# A helical minibinder against a Propionispira protein-tyrosine phosphatase

The starting design is an 89-residue helical minibinder with no well-defined position on its target, a protein-tyrosine phosphatase from Propionispira. Every structure and every effect on binding described here is computed, not measured.

Target: MRKVLFVCTGNTCRSPMAAVVLQDKVKAECLTNEIYVSSAGLAAVPGSPAADNACAAVASLGLSLGSHKATALSMNMIEAADLVFTMTRQHRDAILRALPTAGRKVFTLTEYVEAAEEEITDPYGGDLSSYHNCLLLLKKNIDKAWPMIRALV

Starting design: MSEEEFAEKVFRILDLLERAVERSSSEAAKEYFEDQYEFYRALAGLQDEEFARAFAQFVRALLEMLERSGDVDRELLERAEEALEEFLQ

Folding the sequences together gives this model.
């Protein structure tokens, strides 16, 4: 079982949306017994639902965040993960300062696909269009990452 | 506010929370603080709105856990709440 972990700040928008996008690919290729996808937040309030606009955005792709409950990132989650994707360099750097030995498996999503000058910025405070654009950017980068993720199994 | 002043406020709040958690019987609050402390300490010099918002939510969540425990040092909670209000200005 390969474990892929997405990390953002609150675990109510970017990382949950990324997780359901990747989970959809895992399901479509019948790899649910091979790849485990999860998400967490550096500063999550445990149990918080996904943002309303994040739920609406993923619904446009036929996906659901209705059962999502925010999880606070822990050292154990980082250690157990085979691959950790962050939304920004600041997220990555915070993880690596806290657990320097994780450097081989922690990347921003965009640097993993050789688009390191880009980041997945927080749509907070924006309208549904902002969340939908964030989702499309996540999907674009996850689509590019998929062959490498699949090759882990 | 300068990056040094911002970091000092974060460290002050973390110190107050650590002292409050140490005096509490709430294992949930202790575990939550311990899990998050290194991340917030590592980010303390980062002066931006996303971090400030996230840190405030963490502090509020921890203070609520401590208040519900019933054996909390109320003076430390009040000082932490005051420090958070100053941080958010």
């Amino acid at each position: 079982m390969r474990k892929v972990l997405f990390v953002c700040t609150g675990n109510t928008c970017r990382s949950p949306m990324a997780a359901v996008v990747l989970q959809d690919k895992v399901k479509a290729e019948c790899l649910t017994n091979e790849i485990y996808v999860s998400s967490a937040g550096l500063a999550a309030v445990p149990g918080s639902p996904a943002a309303d606009n994040a739920c609406a955005a993923v619904a446009s792709l036929g996906l659901s965040l209705g059962s999502h409950k925010a999880t606070a990132l822990s050292m154990n989650m980082i250690e157990a993960a085979d691959l950790v994707f962050t939304m920004t360099r600041q997220h990555r750097d915070a993880i690596l300062r806290a657990l320097p030995t994780a450097g081989r498996k922690v990347f921003t999503l965009t640097e993993y696909v050789e688009a390191a000058e880009e980041e997945i910025t927080d749509p907070y405070g924006g309208d549904l269009s902002s969340y939908h654009n964030c989702l499309l950017l996540l999907k674009k980068n996850i689509d590019k990452a998929w062959p490498m993720i699949r090759a882990l199994v | 506010m300068s990056e040094e002043e911002f970091a000092e406020k974060v460290f002050r709040i973390l110190d107050l929370l650590e002292r409050a958690v140490e005096r509490s019987s709430s294992e949930a609050a202790k575990e939550y603080f311990e899990d998050q402390y290194e991340f917030y300490r590592a980010l303390a010099g980062l002066q931006d709105e996303e971090f400030a918002r996230a840190f405030a939510q963490f502090v509020r969540a921890l203070l609520e856990m401590l208040e519900r425990s019933g054996d909390v040092d109320r003076e430390l909670l009040e000082r932490a709440e005051e420090a958070l209000e100053e941080f958010l200005q």

Each variant is built on, and compared with, the best design so far, called the template.

## Helix 2 and its surroundings

F39->M + Y40->W + A54->L is predicted to impair binding. It swaps two aromatics on helix 2 and enlarges an alanine on helix 3. Neither design docks convincingly, so contacts cannot explain the difference.

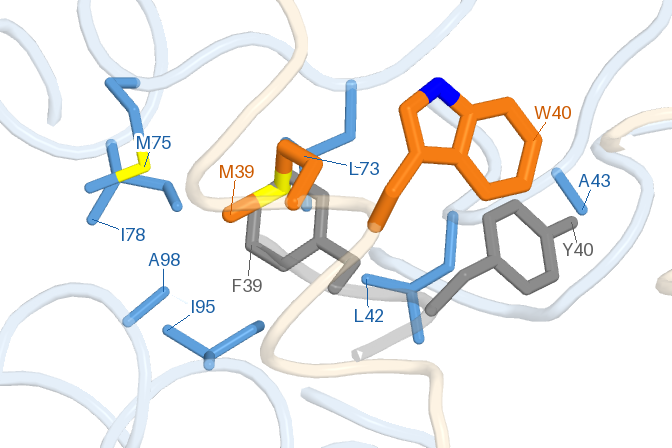
F39->M and Y40->W near target L42, A43, L73 and M75, with old side chains gray, new ones orange and target residues blue. The close-ups each come from a single predicted structure, whose polar contacts are dashed; the discussion ignores those that don't recur across predictions.

D35->E is predicted to bind more tightly and becomes the template. The binder now settles into a defined position, with E35 on helix 2 lying against target S74 and M75 and hydrogen-bonding to the M75 backbone. In this setting, the extra methylene may help the carboxylate reach its partner.

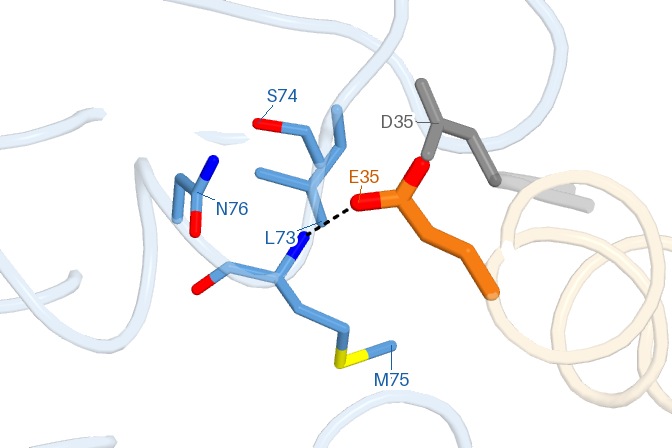
D35->E beside target L73, S74, M75 and N76.

With F39->M + A54->P + Q57->R, predicted affinity falls sharply. In the template, F39 occupies a hydrophobic pocket formed by target L42, L73, M75, I95 and A98. On helix 3, A54 rests on target A43 and A44, while Q57 grazes target V45 and P46. The variant has no reliable placement. Losing the ring and putting proline into helix 3 are both plausible causes, but neither is isolated.

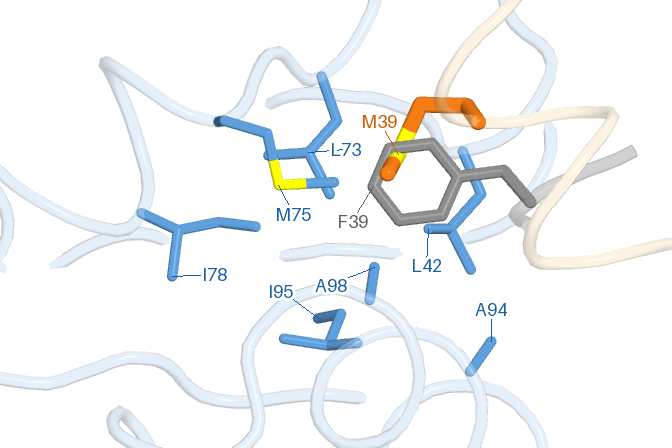
F39->M among target L42, L73, M75, I95 and A98.

F39->W alone is strongly disfavored by the calculation. The phenyl ring's pocket contacts give way to an uncertain docking, suggesting that this template cannot accommodate the larger indole there.

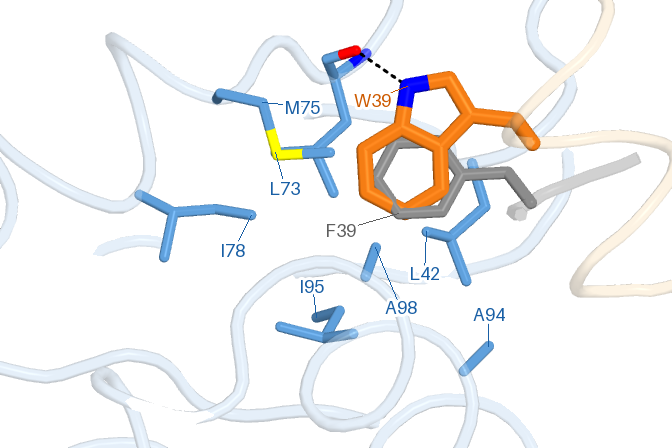
F39->W with target L42, L73, M75, I78 and I95.

## Helix 2 and the loop that follows

L46->E is expected to be a weaker binder. This loop leucine only brushes target T9, yet with glutamate the complex becomes ill-defined. So light a contact explains little, though a charge at the interface rim may be costly to desolvate.

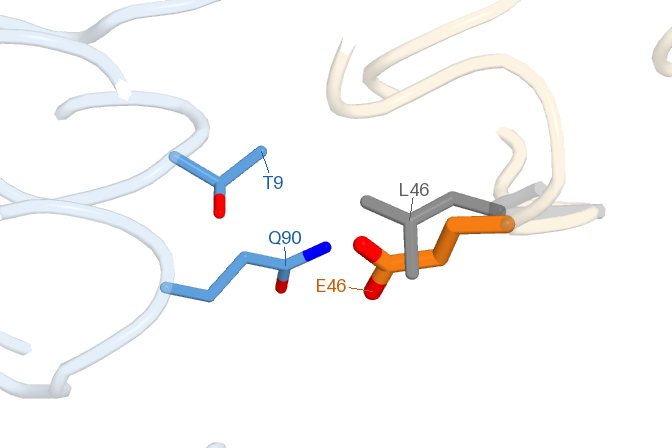
L46->E near target T9 and Q90, with the variant overlaid on the template's pose.

E35->D + F39->W + A42->V is predicted to bind far more weakly, and the defined docking disappears. Besides altering the backbone-binding acid and the pocket residue, it replaces binder A42, which sits against target A94 and hydrogen-bonds through its backbone to target Q90. A branched valine could crowd that close approach, but any of the three substitutions may contribute.

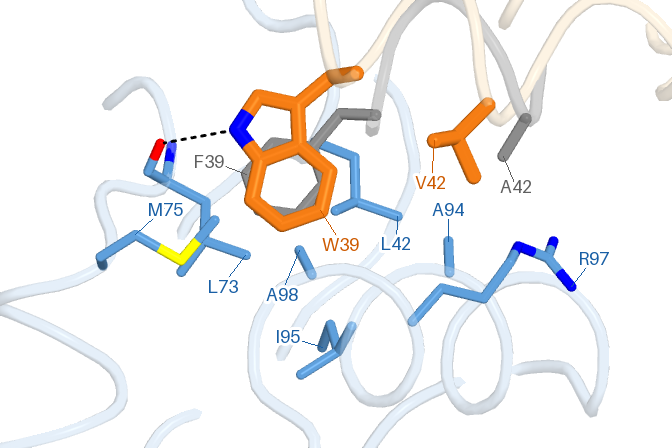
F39->W and A42->V with target L42, M75, A94, R97 and A98.

Predicted affinity drops steeply with F39->L, and the binder can no longer be placed with confidence. Leucine is hydrophobic too, so hydrophobicity alone seems insufficient. A broad, flat ring probably does better at spanning the pocket from target L42 and L73 to I95 and A98.

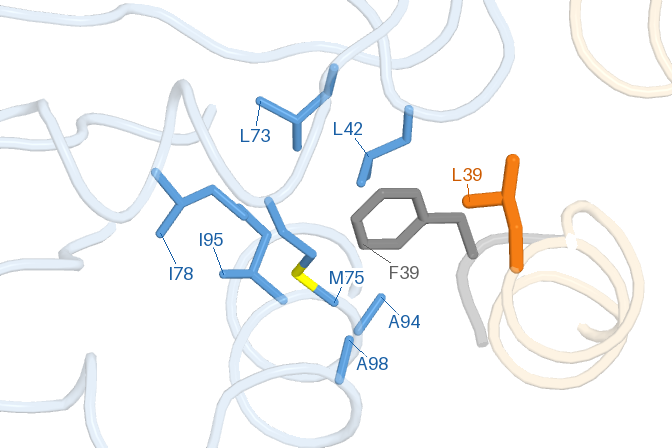
F39->L amid target L42, L73, M75, I95 and A98.

The calculation heavily disfavors F39->I + R53->N + Q57->E, which also lacks a settled position. Binder R53 only skims target V45, and Q57 is similarly peripheral. That puts suspicion on the smaller, branched isoleucine in the pocket, although the helix 3 substitutions cannot be cleared.

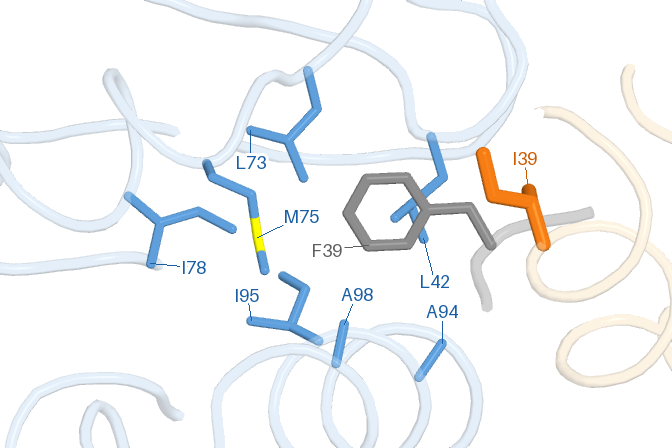
F39->I with target L42, L73, M75, I78 and I95.

## Helix 1

A20->L leaves predicted binding essentially unchanged. Neither side chain at this helix 1 position keeps contact with the target, so the added bulk has no evident partner there. The template retains alanine.

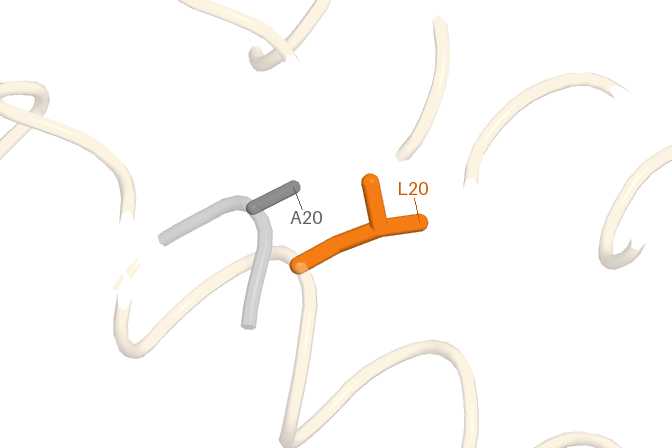
A20->L, with no target residue near enough to be drawn.

## The pocket and its rim

L43->M is predicted to impair binding severely. Binder L43, one helical turn from F39, nestles against target L42 and Q90, whereas the methionine variant finds no dependable fit. Leucine's compact branching may suit this spot better than a longer, more flexible chain.

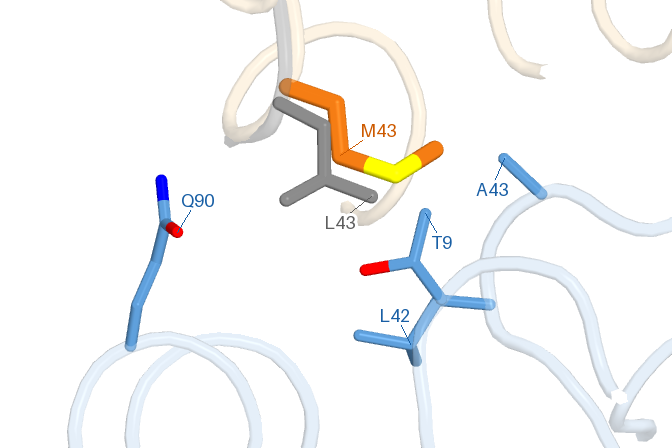
L43->M near target T9, L42, A43 and Q90, with the variant superposed on the template's pose.

E38->P is favored by the calculation and joins E35 in the template. The glutamate touches target A98, while proline reaches both A98 and M75. Elsewhere, binder F39 gains contact with target I78, binder E50 with target G10, and binder Q57 sits more firmly on target V45. Proline often disrupts helices, but here its nonpolar ring may suit the hydrophobic rim better than an acid, perhaps also adjusting how helix 2 sits.

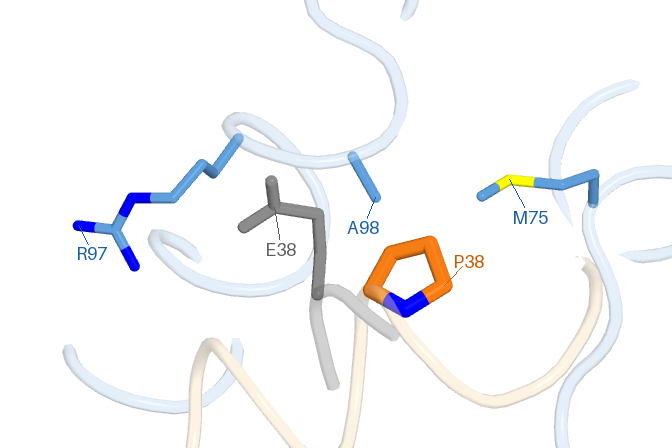
E38->P beside target M75, R97 and A98.

Y40->A is predicted to bind more weakly. Tyrosine leans on target A43, whereas alanine has no lasting contact, and the binder shifts. Binder Y32 now meets target P46 and A72 and hydrogen-bonds to the target A44 backbone, and binder D48 moves away from the like-charged target D122. These gains apparently do not offset losing the ring, together with the contacts of P38 with target A98 and of E50 with target G10.

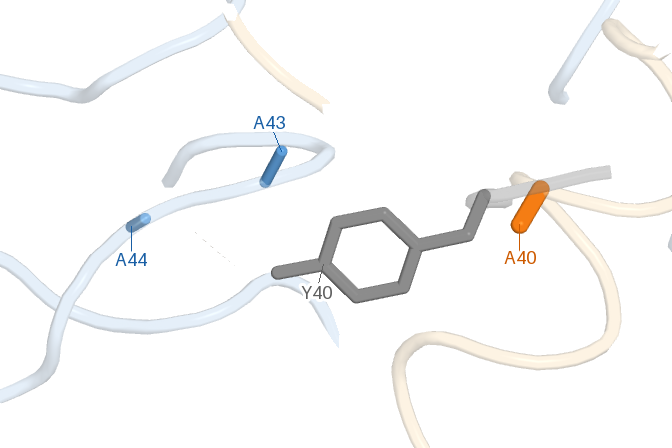
Y40->A next to target A43 and A44.

On the proline-containing template, F39->W is expected to be a much weaker binder. Phenylalanine here contacts target L42, L73, M75, I78 and A98, while tryptophan leaves the docking unresolved. P38 alone evidently does not make the larger ring acceptable.

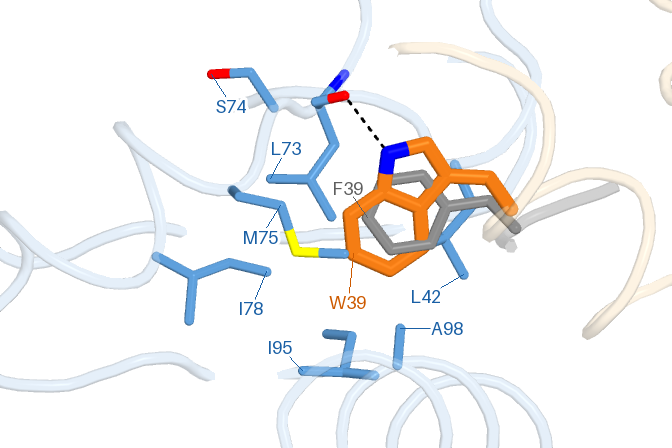
F39->W among target L42, L73, S74, M75, I78 and A98.

## Helix 3 and the target loop around T12

With E50->F, predicted affinity falls a long way. Binder E50 lies against target G10 and hydrogen-bonds to target T12, though it is also near the negative charge of target D122. Phenylalanine would remove that repulsion but cannot make the side-chain hydrogen bond, and no clear binding mode remains. The polar contact may outweigh the repulsion, or the ring may simply be too bulky.

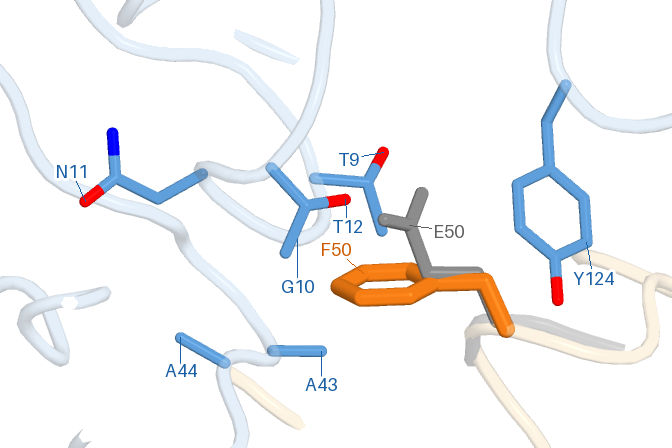
E50->F near target G10, N11, T12 and Y124, with the variant laid onto the template's pose.

## The target segment from L73 to M75

E35->D is predicted to improve binding greatly and is carried forward. In the template, E35 hydrogen-bonds to the target M75 backbone. Aspartate keeps that bond and also rests against target S74, while binder Q57 loses its contact with target V45. This reverses the earlier favored substitution, and the two backgrounds differ only at position 38. Proline may therefore position the helix so that the shorter acid fits better.

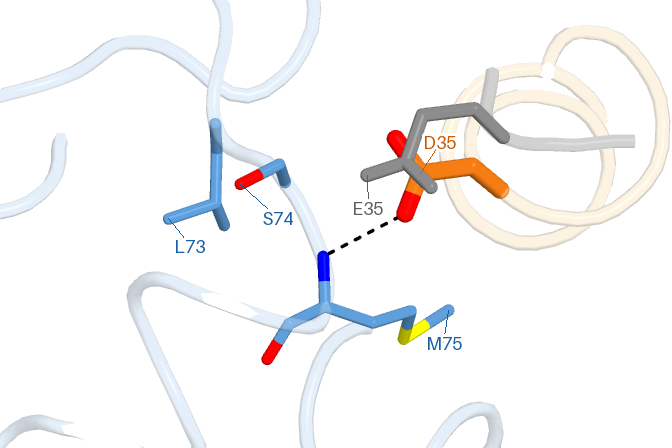
E35->D beside target L73, S74 and M75.

F11->Y + F39->W + E64->A is expected to be a stronger binder and becomes the template. W39 keeps the phenylalanine's pocket contacts, adds target I95 and hydrogen-bonds to the target L73 backbone, presumably through its indole NH. Binder positions 11 and 64 make no persistent target contact before or after. Tryptophan is thus the tempting explanation, but it is not isolated, and every earlier variant containing it is strongly disfavored. D35 and P38 together may let it fit, or the other two substitutions may help indirectly.

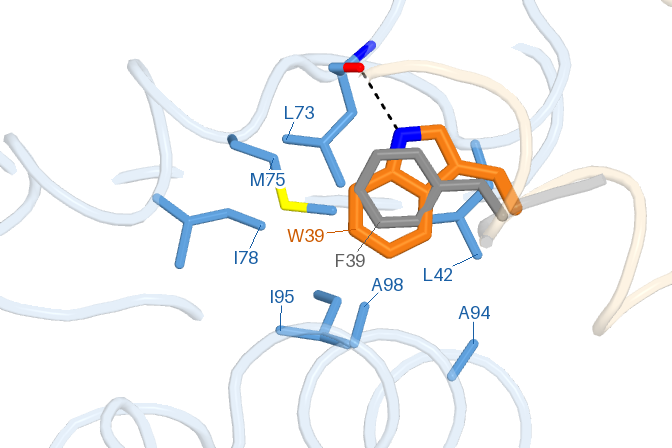
F39->W with target L42, L73, M75, I78, I95 and A98.

## The whole interface

That variant is the best overall and is predicted to bind far more tightly than the starting design, with a confidently modelled interface. It carries F11->Y + E38->P + F39->W + E64->A, with position 35 back at its original aspartate.

Final design: MSEEEFAEKVYRILDLLERAVERSSSEAAKEYFEDQYPWYRALAGLQDEEFARAFAQFVRALLAMLERSGDVDRELLERAEEALEEFLQ

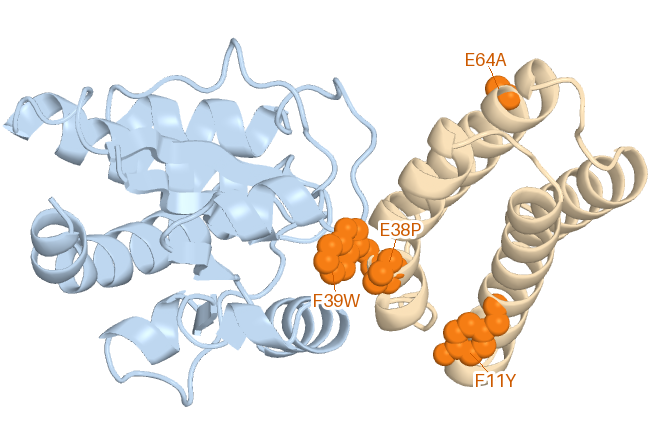
The final complex, with the target pale blue, the binder pale orange and side chains that differ from the start as orange spheres.

The predictions favor an aromatic ring at binder position 39, filling the pocket lined by target L42, L73, M75, I78, I95 and A98. Phenylalanine serves in several backgrounds, while tryptophan is favored only alongside D35, P38, Y11 and A64. At the rim, they favor proline at 38 and an acid at 35 bonded to the target M75 backbone, preferably aspartate once the proline is present. Binder Q36 adds a hydrogen bond to the target L73 backbone.

Further along, the modelled interface uses a small A42 against target A94, a branched L43 against target L42 and Q90, and binder Y40, F51 and A54 around target A43. A polar E50 engages target T12. The predictions argue against nonaromatic residues at 39, alanine at 40, methionine at 43, glutamate at 46 and phenylalanine at 50. Side-chain size at 35 and 39 is best judged in context, because the computed preference at both reverses as the rest of the binder changes.